The starting design is a 112-residue nanobody, modelled against a bacterial glutathione transferase with all of its CDR loops and part of its framework in contact. A structure prediction model supplies both the structures and the verdicts on binding, so everything here is computed and nothing is measured.

Target sequence: MKLYGHPGSTCTRKVLATLAEKGEEVEFVLVDLMGGEQKSLAHLARQPFGVVPVLEDGGFVLYESGAIVRYLDDRLPGARLVPADPRARAEMERWISVEHSYLAKPVSGILFQKVIAPMRGGRPDGAVVDEARAEAARVLDVVDAALAGRAYLAGDGFSLAEIGYLPVVESLFVAGEGELVASRENVAAWWDRVSGRPSWRRVIGKA

Starting nanobody: EVQLVESGGGLVQAGGSLRLSCVASGIDLEWAMVAWYRQPPGNERDWVATIEGDRVRYADSVKGRFTVSRDNAKNTLYLQMNSLEPEDTATYYCWDFFYRIWGQGTLVTVSS

Structure prediction before any mutation:
Amino acid sequence: MKLYGHPGSTCTRKVLATLAEKGEEVEFVLVDLMGGEQKSLAHLARQPFGVVPVLEDGGFVLYESGAIVRYLDDRLPGARLVPADPRARAEMERWISVEHSYLAKPVSGILFQKVIAPMRGGRPDGAVVDEARAEAARVLDVVDAALAGRAYLAGDGFSLAEIGYLPVVESLFVAGEGELVASRENVAAWWDRVSGRPSWRRVIGKA
Amino acid sequence: EVQLVESGGGLVQAGGSLRLSCVASGIDLEWAMVAWYRQPPGNERDWVATIEGDRVRYADSVKGRFTVSRDNAKNTLYLQMNSLEPEDTATYYCWDFFYRIWGQGTLVTVSS
């Protein structure tokens, strides 16, 4: 089983976190994103949109991190990350969709403006950052309300919903926007629970 | 585990030169986005330079005096500092963007 990806890719990190939760390792094949390898003919034969990650399991080639993590949860032994209960599973799917539709873009924008652009000699666009921060804050208000009286997004258990949020919320801390998390009581408690897991610590190079 | 370890700091006379090293483990610097930062005494950390693939970018304050290079076989990033000035006195850090990992730093003191 091979994973084509980059350790800095948010979507690759979702797959790495899933593997770590399962206690499984794969052959990691680094794709040179900065050199444009994801656009090479060899990679486009695996992934026609020219992005990472891509899973190869024998003759089975699968892309889209959402599909990969669900495949791995079913295929691999260990704790189930997709709840058996239909309502808990629907909650998991709702929160994954919320992250993808409403949180990913503003967080990516904050990270680019506050971290990536300065590392390239540029300056943040304050208006862009302010708008993205407000968008991320609105999403986190909804998440905070939903976490009232709950340990995890899908209810009682850690699920693929948490895996979907881990790399995106971590990016807020990288960008010096940790106050968006810390100022929200239920989000902050939830983040403390999920970010401290051995699986995530391994993905971010701390374990 | 990902780690970065800086070395090569010390005392140098103004106008002198010094080469810093950042040795990485747990990551492949060839494919990383890594920066040098410096923290002058009593001040905040300032960006110095970034290497991203084969491209290097420098802060205006160090252009023409500092050079970044990478030895892929040793997985080591270098900062060659020439024409040093007392204002270059700082603790120098390397930082990996993808893993959000700082090194412990190495102190450079430039005497007048």
């Amino acid at each position: 089983m091979k994973l084509y990806g980059h350790p800095g890719s948010t979507c690759t990190r979702k797959v790495l976190a899933t593997l770590a939760e399962k206690g499984e390792e794969v052959e990691f094949v680094l794709v040179d994103l900065m050199g444009g390898e994801q656009k090479s003919l060899a990679h486009l034969a695996r992934q026609p949109f020219g992005v990472v990650p891509v899973l190869e399991d024998g003759g089975f080639v699968l892309y889209e991190s959402g599909a990969i993590v669900r495949y791995l949860d079913d295929r691999l032994p260990g704790a189930r990350l997709v709840p058996a209960d239909p309502r808990a599973r629907a909650e998991m799917e709702r929160w994954i969709s919320v992250e993808h539709s409403y949180l990913a873009k503003p967080v990516s924008g904050i990270l680019f403006q506050k971290v990536i652009a300065p590392m390239r000699g540029g300056r943040p666009d304050g208006a862009v950052v302010d708008e993205a921060r407000a968008e991320a804050a609105r999403v986190l208000d909804v998440v905070d309300a939903a976490l009232a009286g709950r340990a995890y997004l899908a209810g009682d258990g850690f699920s693929l919903a948490e895996i979907g949020y881990l790399p995106v919320v971590e990016s807020l801390f990288v960008a010096g926007e940790g106050e968006l998390v810390a100022s929200r009581e239920n989000v902050a408690a939830w983040w403390d629970r999920v970010s401290g897991r051995p699986s995530w610590r391994r993905v971010i190079g701390k374990a | 585990e990902v780690q970065l370890v800086e070395s090569g700091g010390g005392l140098v006379q103004a106008g002198g030169s010094l080469r810093l090293s950042c040795v990485a483990s747990g990551i492949d610097l060839e494919w990383a986005m890594v920066a040098w930062y410096r923290q002058p005494p009593g001040n905040e950390r300032d960006w110095v330079a970034t290497i991203e693939g084969d491209r290097v970018r420098y802060a205006d304050s160090v252009k023409g005096r500092f050079t970044v290079s990478r030895d892929n076989a040793k997985n080591t990033l270098y900062l060659q500092m020439n024409s040093l000035e007392p204002e270059d006195t700082a603790t120098y850090y390397c930082w990996d963007f993808f893993y959000r990992i700082w090194g412990q730093g190495t102190l450079v003191t430039v005497s007048s």

Residues are numbered sequentially along each chain, without an antibody numbering scheme. The nanobody's Met33, Trp47, Thr50, Trp95 and Phe97 gather around Met119, on a target helix. Next door, target Arg120 forms a salt bridge with Glu52 of CDR2. In CDR3, Phe98 lies against the target loop bearing His6 and Gly8, and Arg100 pairs with target Glu170. Trp31 of CDR1 rests on target Leu30 and Asp32, while framework Val2 hydrogen-bonds to the backbone of target Gly205. Each design below is compared with the template, the best design up to that point.

With p.Gly53Phe, in CDR2, predicted affinity falls sharply. The glycine only grazes target Met34, and with phenylalanine the model cannot place the nanobody reliably. The ring may lack room, or the loop may need a backbone shape that glycine adopts easily.

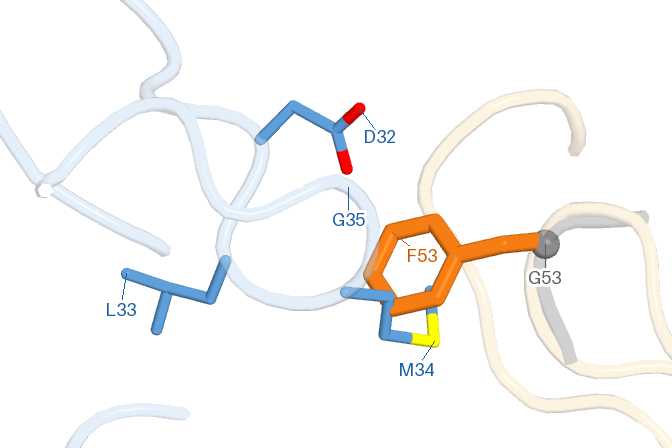
The p.Gly53Phe variant is laid onto the template's pose near target Asp32, Leu33, Met34 and Gly35, with the old residue in gray, the new in orange and the target in blue. The close-ups each come from a single predicted structure, whose polar contacts are dashed; only those that persist from model to model count as bonds in the text.

The CDR1 swap p.Trp31Tyr is predicted to strengthen binding. Tyrosine keeps the tryptophan's contacts with target Leu30 and Asp32 and adds a hydrogen bond, involving backbone, with target His6. A smaller aromatic residue thus appears to cover this edge well enough while allowing an extra polar link. This design becomes the template.

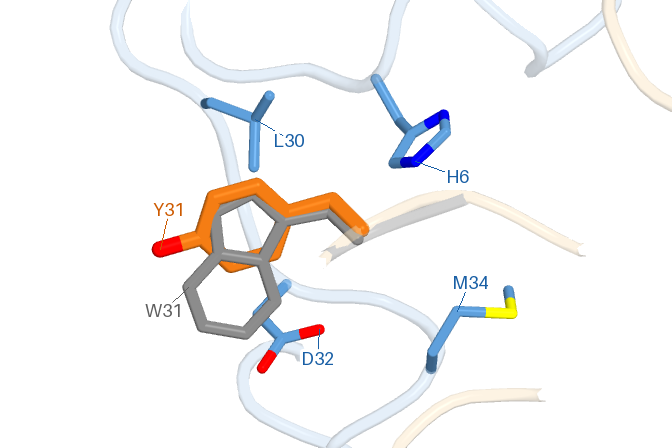
The p.Trp31Tyr swap is shown with target His6, Leu30, Asp32 and Met34.

At the end of CDR1, p.Ala35Leu is computed to be highly unfavorable. Alanine makes only glancing contact with target Met119, and leucine leaves no trustworthy model of the complex. A branched side chain may crowd the nanobody residues that surround the methionine.

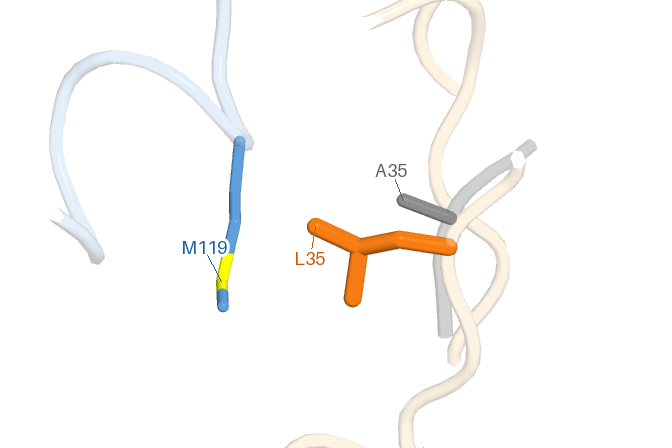
The p.Ala35Leu swap is shown with target Met119.

In CDR3, p.Phe97Trp comes out behind in the prediction. Phenylalanine meets a hydrophobic patch of target Leu111, Val115, Ile116 and Met119. Tryptophan retains the rest of the patch but loses Leu111, and a hydrogen bond that the template makes from Trp47 to the target's Met119 backbone disappears. The larger ring probably seats less well.

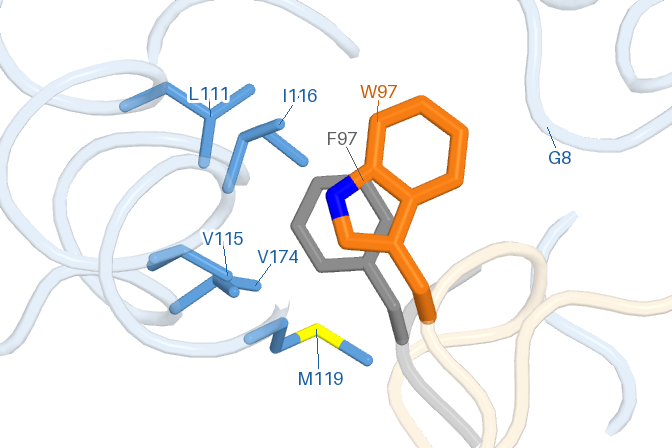
The p.Phe97Trp swap is shown with target Gly8, Leu111, Val115, Ile116, Met119 and Val174.

Reversing a CDR2 charge with p.Arg57Glu is predicted to diminish binding. Both side chains lie against target Arg120, but the glutamate forms no salt bridge with it, and Trp47 again loses its hydrogen bond to target Met119. An opposite charge nearby does not guarantee a pairing, and the longer arginine may simply make the better neighbour.

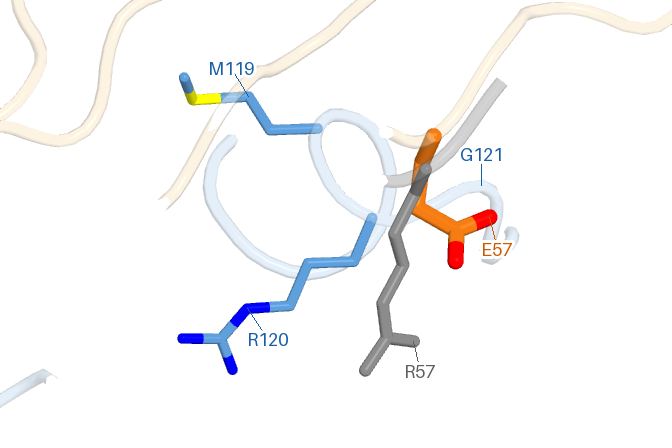
The p.Arg57Glu swap is shown with target Met119, Arg120 and Gly121.

Predicted affinity falls steeply with p.Met33Gln, in CDR1. The nanobody's methionine nestles against target Met119, whereas the glutamine design finds no dependable placement. The two side chains are similar in length, so the likely cost is a polar amide in a largely hydrophobic cluster.

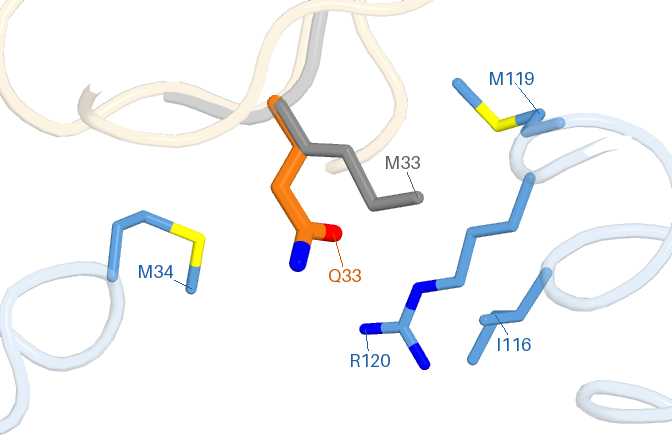
The p.Met33Gln variant is laid onto the template's pose near target Met34, Ile116, Met119 and Arg120.

The swap p.Arg57Lys leaves predicted binding essentially unchanged. Lysine lies along target Arg120 much as arginine does. Taken with the glutamate result, this suggests that a long basic side chain suits the position and that the guanidinium group is dispensable. The template keeps arginine.

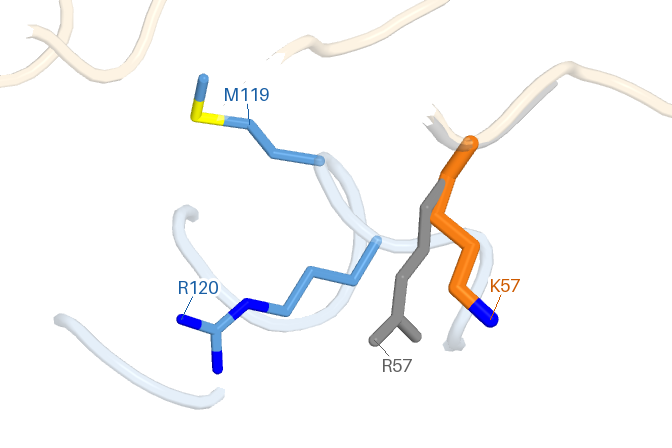
The p.Arg57Lys swap is shown with target Met119 and Arg120.

The design carrying p.Ala35Trp comes out far behind in the prediction. Where alanine just reaches target Met119, tryptophan leaves the binding arrangement uncertain. As with leucine, a light contact apparently does not mean that there is space to fill.

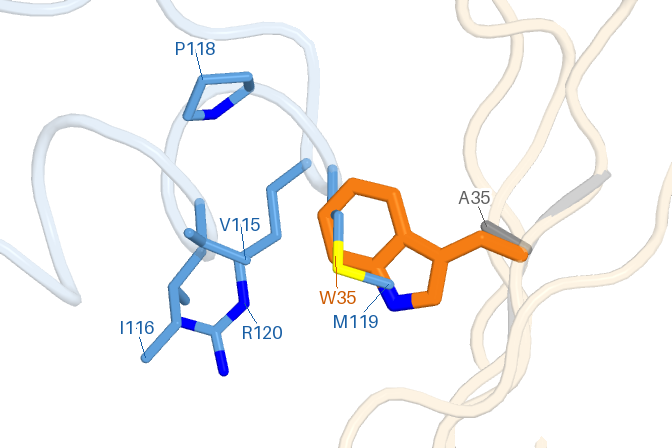
The p.Ala35Trp variant is laid onto the template's pose near target Val115, Ile116, Pro118, Met119 and Arg120.

In CDR2, p.Glu52Arg is predicted to weaken binding greatly. Glutamate touches target Met34 and pairs with Arg120; arginine keeps the Met34 contact but pairs with target Asp32, and the nanobody shifts. Framework Tyr37, Glu44 and Trp47 make new contacts along the target helix, while Tyr31 loses its hold on target His6, Leu30 and Asp32. The new salt bridge seems a poor exchange for the original arrangement.

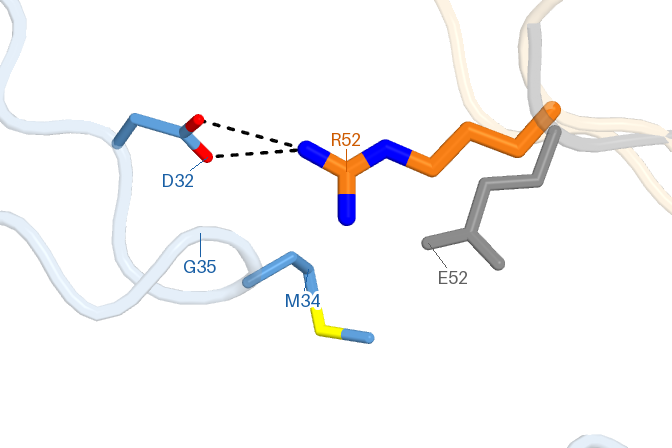
The p.Glu52Arg swap is shown with target Asp32, Met34 and Gly35, the template laid onto the new pose.

For p.Gly53Leu, the computed effect is strongly unfavorable. Unlike glycine, which only brushes target Met34, leucine reaches target Asp32, and Ile101 gains contact with target Lys206. However, Tyr31 loses its hydrogen bond to target His6, and Tyr99 leaves target Ile204 and Gly205. Together with phenylalanine, this argues against bulk at position 53.

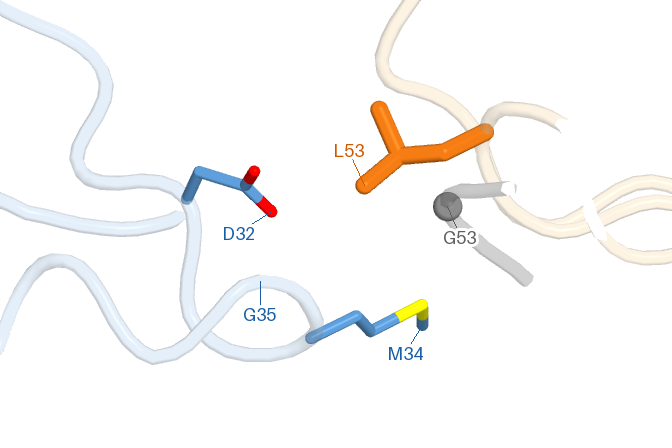
The p.Gly53Leu swap is shown with target Asp32, Met34 and Gly35.

The swap p.Ala35Phe is also predicted to diminish binding severely. Alanine's slight contact with target Met119 gives way to a complex that the model cannot settle. Aliphatic and aromatic replacements fare alike here, which points to size as the problem.

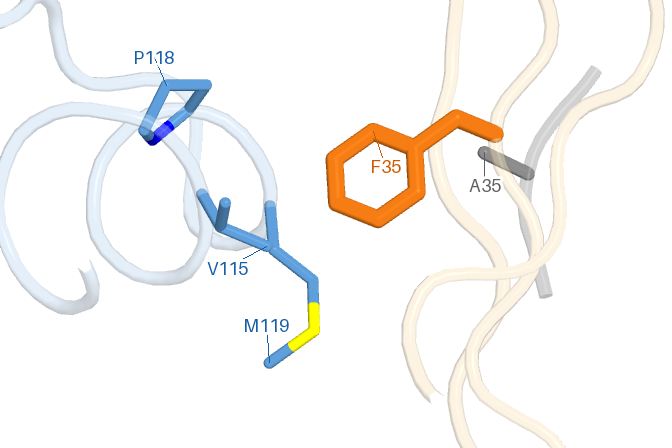
The p.Ala35Phe swap is shown with target Val115, Pro118 and Met119.

With p.Glu52Trp, predicted affinity drops a long way. Tryptophan still touches target Met34 but cannot form the salt bridge to Arg120, and the hydrogen bond from Trp47 to target Met119 goes too. Both replacements at position 52 keep the methionine contact and forfeit the Arg120 pairing, so the acid is probably what matters.

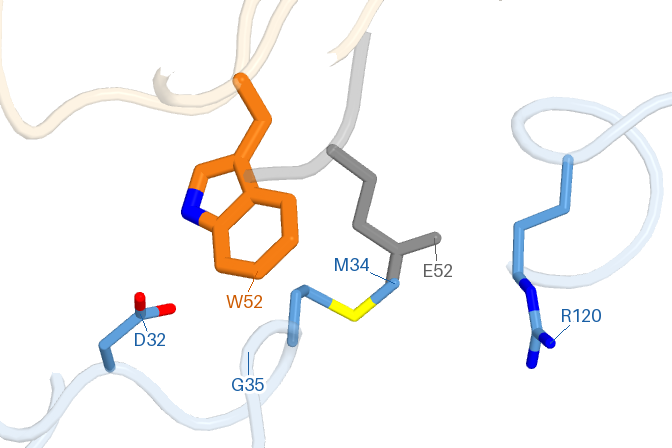
The p.Glu52Trp swap is shown with target Asp32, Met34, Gly35 and Arg120.

The CDR1 swap p.Ala32Ser is predicted to boost binding. Serine, like alanine, hardly meets target Met34, and the only other change noted is that the nanobody's Arg57 sits close to the like charge of target Arg120. These contacts do not explain the gain. Ser32 joins Tyr31 in the template.

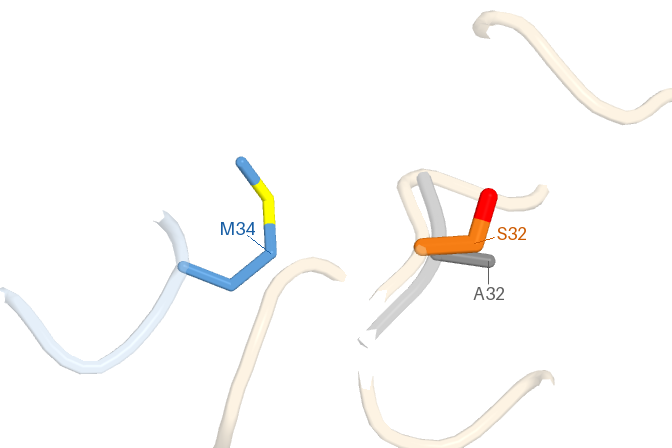
The p.Ala32Ser swap is shown with target Met34.

In CDR3, p.Phe98Tyr is predicted to weaken binding considerably. Phenylalanine lies against target His6, Gly8 and Met34 and makes a backbone hydrogen bond with Arg13. Tyrosine keeps His6 and bonds backbone to backbone with Gly8, but gives up Met34 and Arg13. Despite new contacts from Glu1, Ala35 and Tyr37, Tyr31 comes away from its target partners. The added hydroxyl may be hard to accommodate without disturbing CDR1.

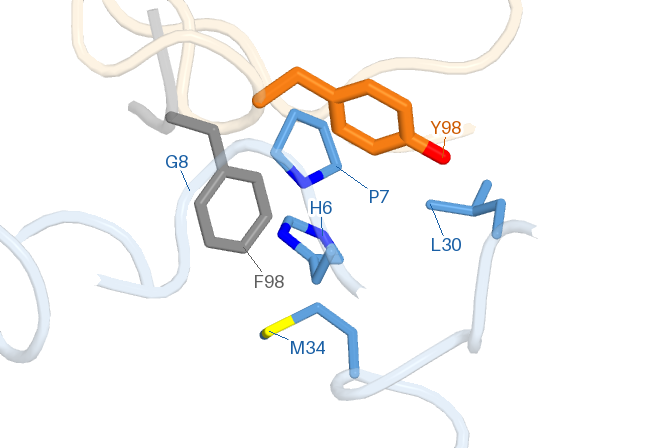
The p.Phe98Tyr swap is shown with target His6, Pro7, Gly8, Leu30 and Met34.

Removing that side chain with p.Phe98Gly is computed to be very unfavorable. The ring's contacts vanish, leaving a backbone hydrogen bond with target Gly8, and the nanobody moves. Met33, Ala35 and Tyr37 gain contacts, but Tyr31 again loses target His6, Leu30 and Asp32. Glycine's flexibility may let CDR3 slip into another arrangement.

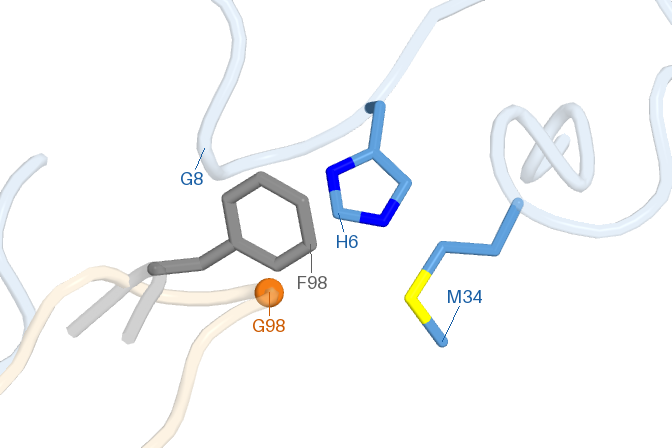
The p.Phe98Gly swap is shown with target His6, Gly8 and Met34.

With p.Phe98Pro, predicted affinity rises. Of the phenylalanine's target partners, proline retains only Gly8. Elsewhere, Trp95 gains contact with target Val174 and Ile101 with target Gly205, although Arg100 comes near the positive Lys206 of the target. The aromatic ring is therefore not required, and the contrast with glycine suggests that proline holds the loop in a useful shape. The template takes on Pro98.

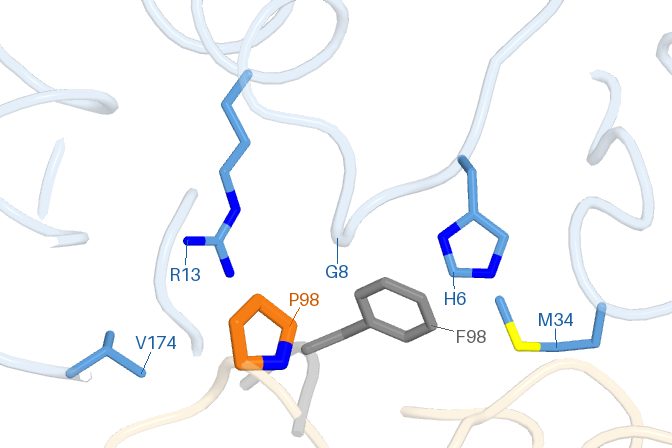
The p.Phe98Pro swap is shown with target His6, Gly8, Arg13, Met34 and Val174.

The CDR3 swap p.Trp95Met comes out well behind in the prediction. Tryptophan spans target Val115, Met119 and Val174, whereas methionine reaches only Met119. Arg100 also loses its salt bridge to target Glu170 and its contact with Phe173, and new contacts from Met33, Pro98 and Tyr99 do not compensate. The broad, rigid indole seems to link the target helices in a way that a slender chain cannot.

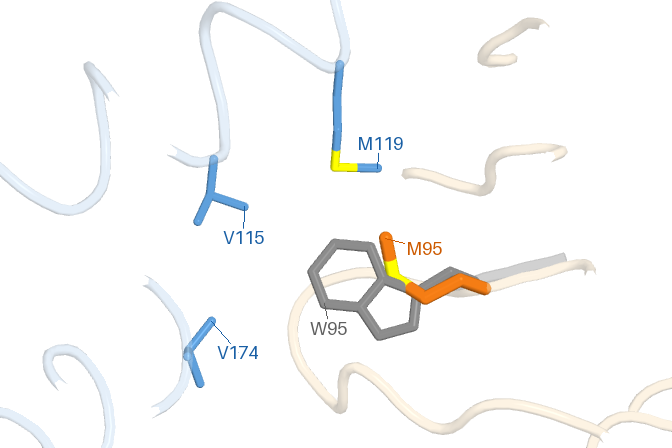
The p.Trp95Met swap is shown with target Val115, Met119 and Val174.

Also in CDR3, p.Arg100His is predicted to diminish binding substantially. Arginine pairs with target Glu170 and lies across Phe173 and Val174; histidine keeps only Val174. The like-charge approach to target Lys206 is relieved, and Met33, Pro98 and Tyr99 gain contacts, but a shorter, mostly neutral side chain apparently cannot replace arginine's reach and charge.

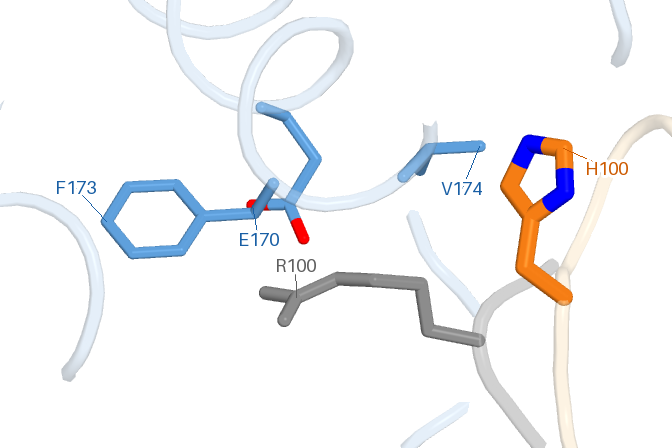
The p.Arg100His swap is shown with target Glu170, Phe173 and Val174.

The best design overall combines p.Trp31Tyr, p.Ala32Ser and p.Phe98Pro. It comes out far ahead of the starting nanobody in the prediction, and its interface is modelled with confidence.

Final nanobody: EVQLVESGGGLVQAGGSLRLSCVASGIDLEYSMVAWYRQPPGNERDWVATIEGDRVRYADSVKGRFTVSRDNAKNTLYLQMNSLEPEDTATYYCWDFPYRIWGQGTLVTVSS

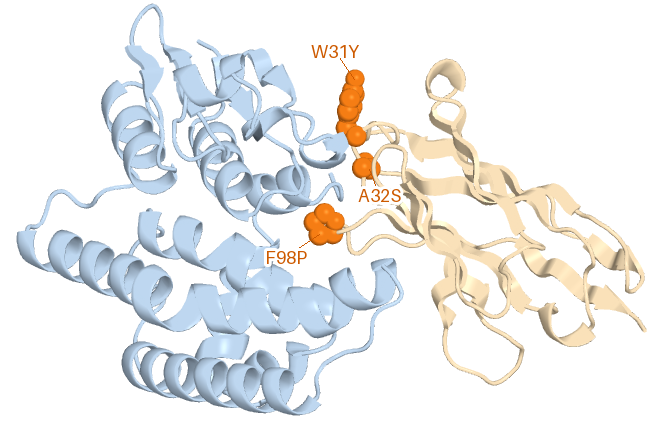
The whole final complex is shown with the target in pale blue, the nanobody in pale orange and the side chains that differ from the start as orange spheres.

The predictions favor a binder that closely surrounds target Met119 and its hydrophobic neighbours. That means methionine at nanobody position 33, tryptophan at 95 reaching across to target Val174, and phenylalanine at 97 extending to target Leu111. Trp47 and Thr50 hydrogen-bond to the target's Met119 backbone, though neither is tested by a swap. On the flanks, the predictions favor glutamate at 52 for target Arg120, arginine at 100 for target Glu170, and either arginine or lysine at 57. At the edge by target His6, Gly8 and Met34, they prefer tyrosine at 31, proline at 98 and, for unclear reasons, serine at 32.

They disfavor bulk in place of Ala35 or Gly53, a polar amide at 33, a larger ring at 97, a slimmer residue at 95, an acid at 57, tyrosine or glycine at 98, and the loss of either salt bridge. New contacts do not raise predicted affinity in any design here that also breaks those charge pairs or dislodges Tyr31.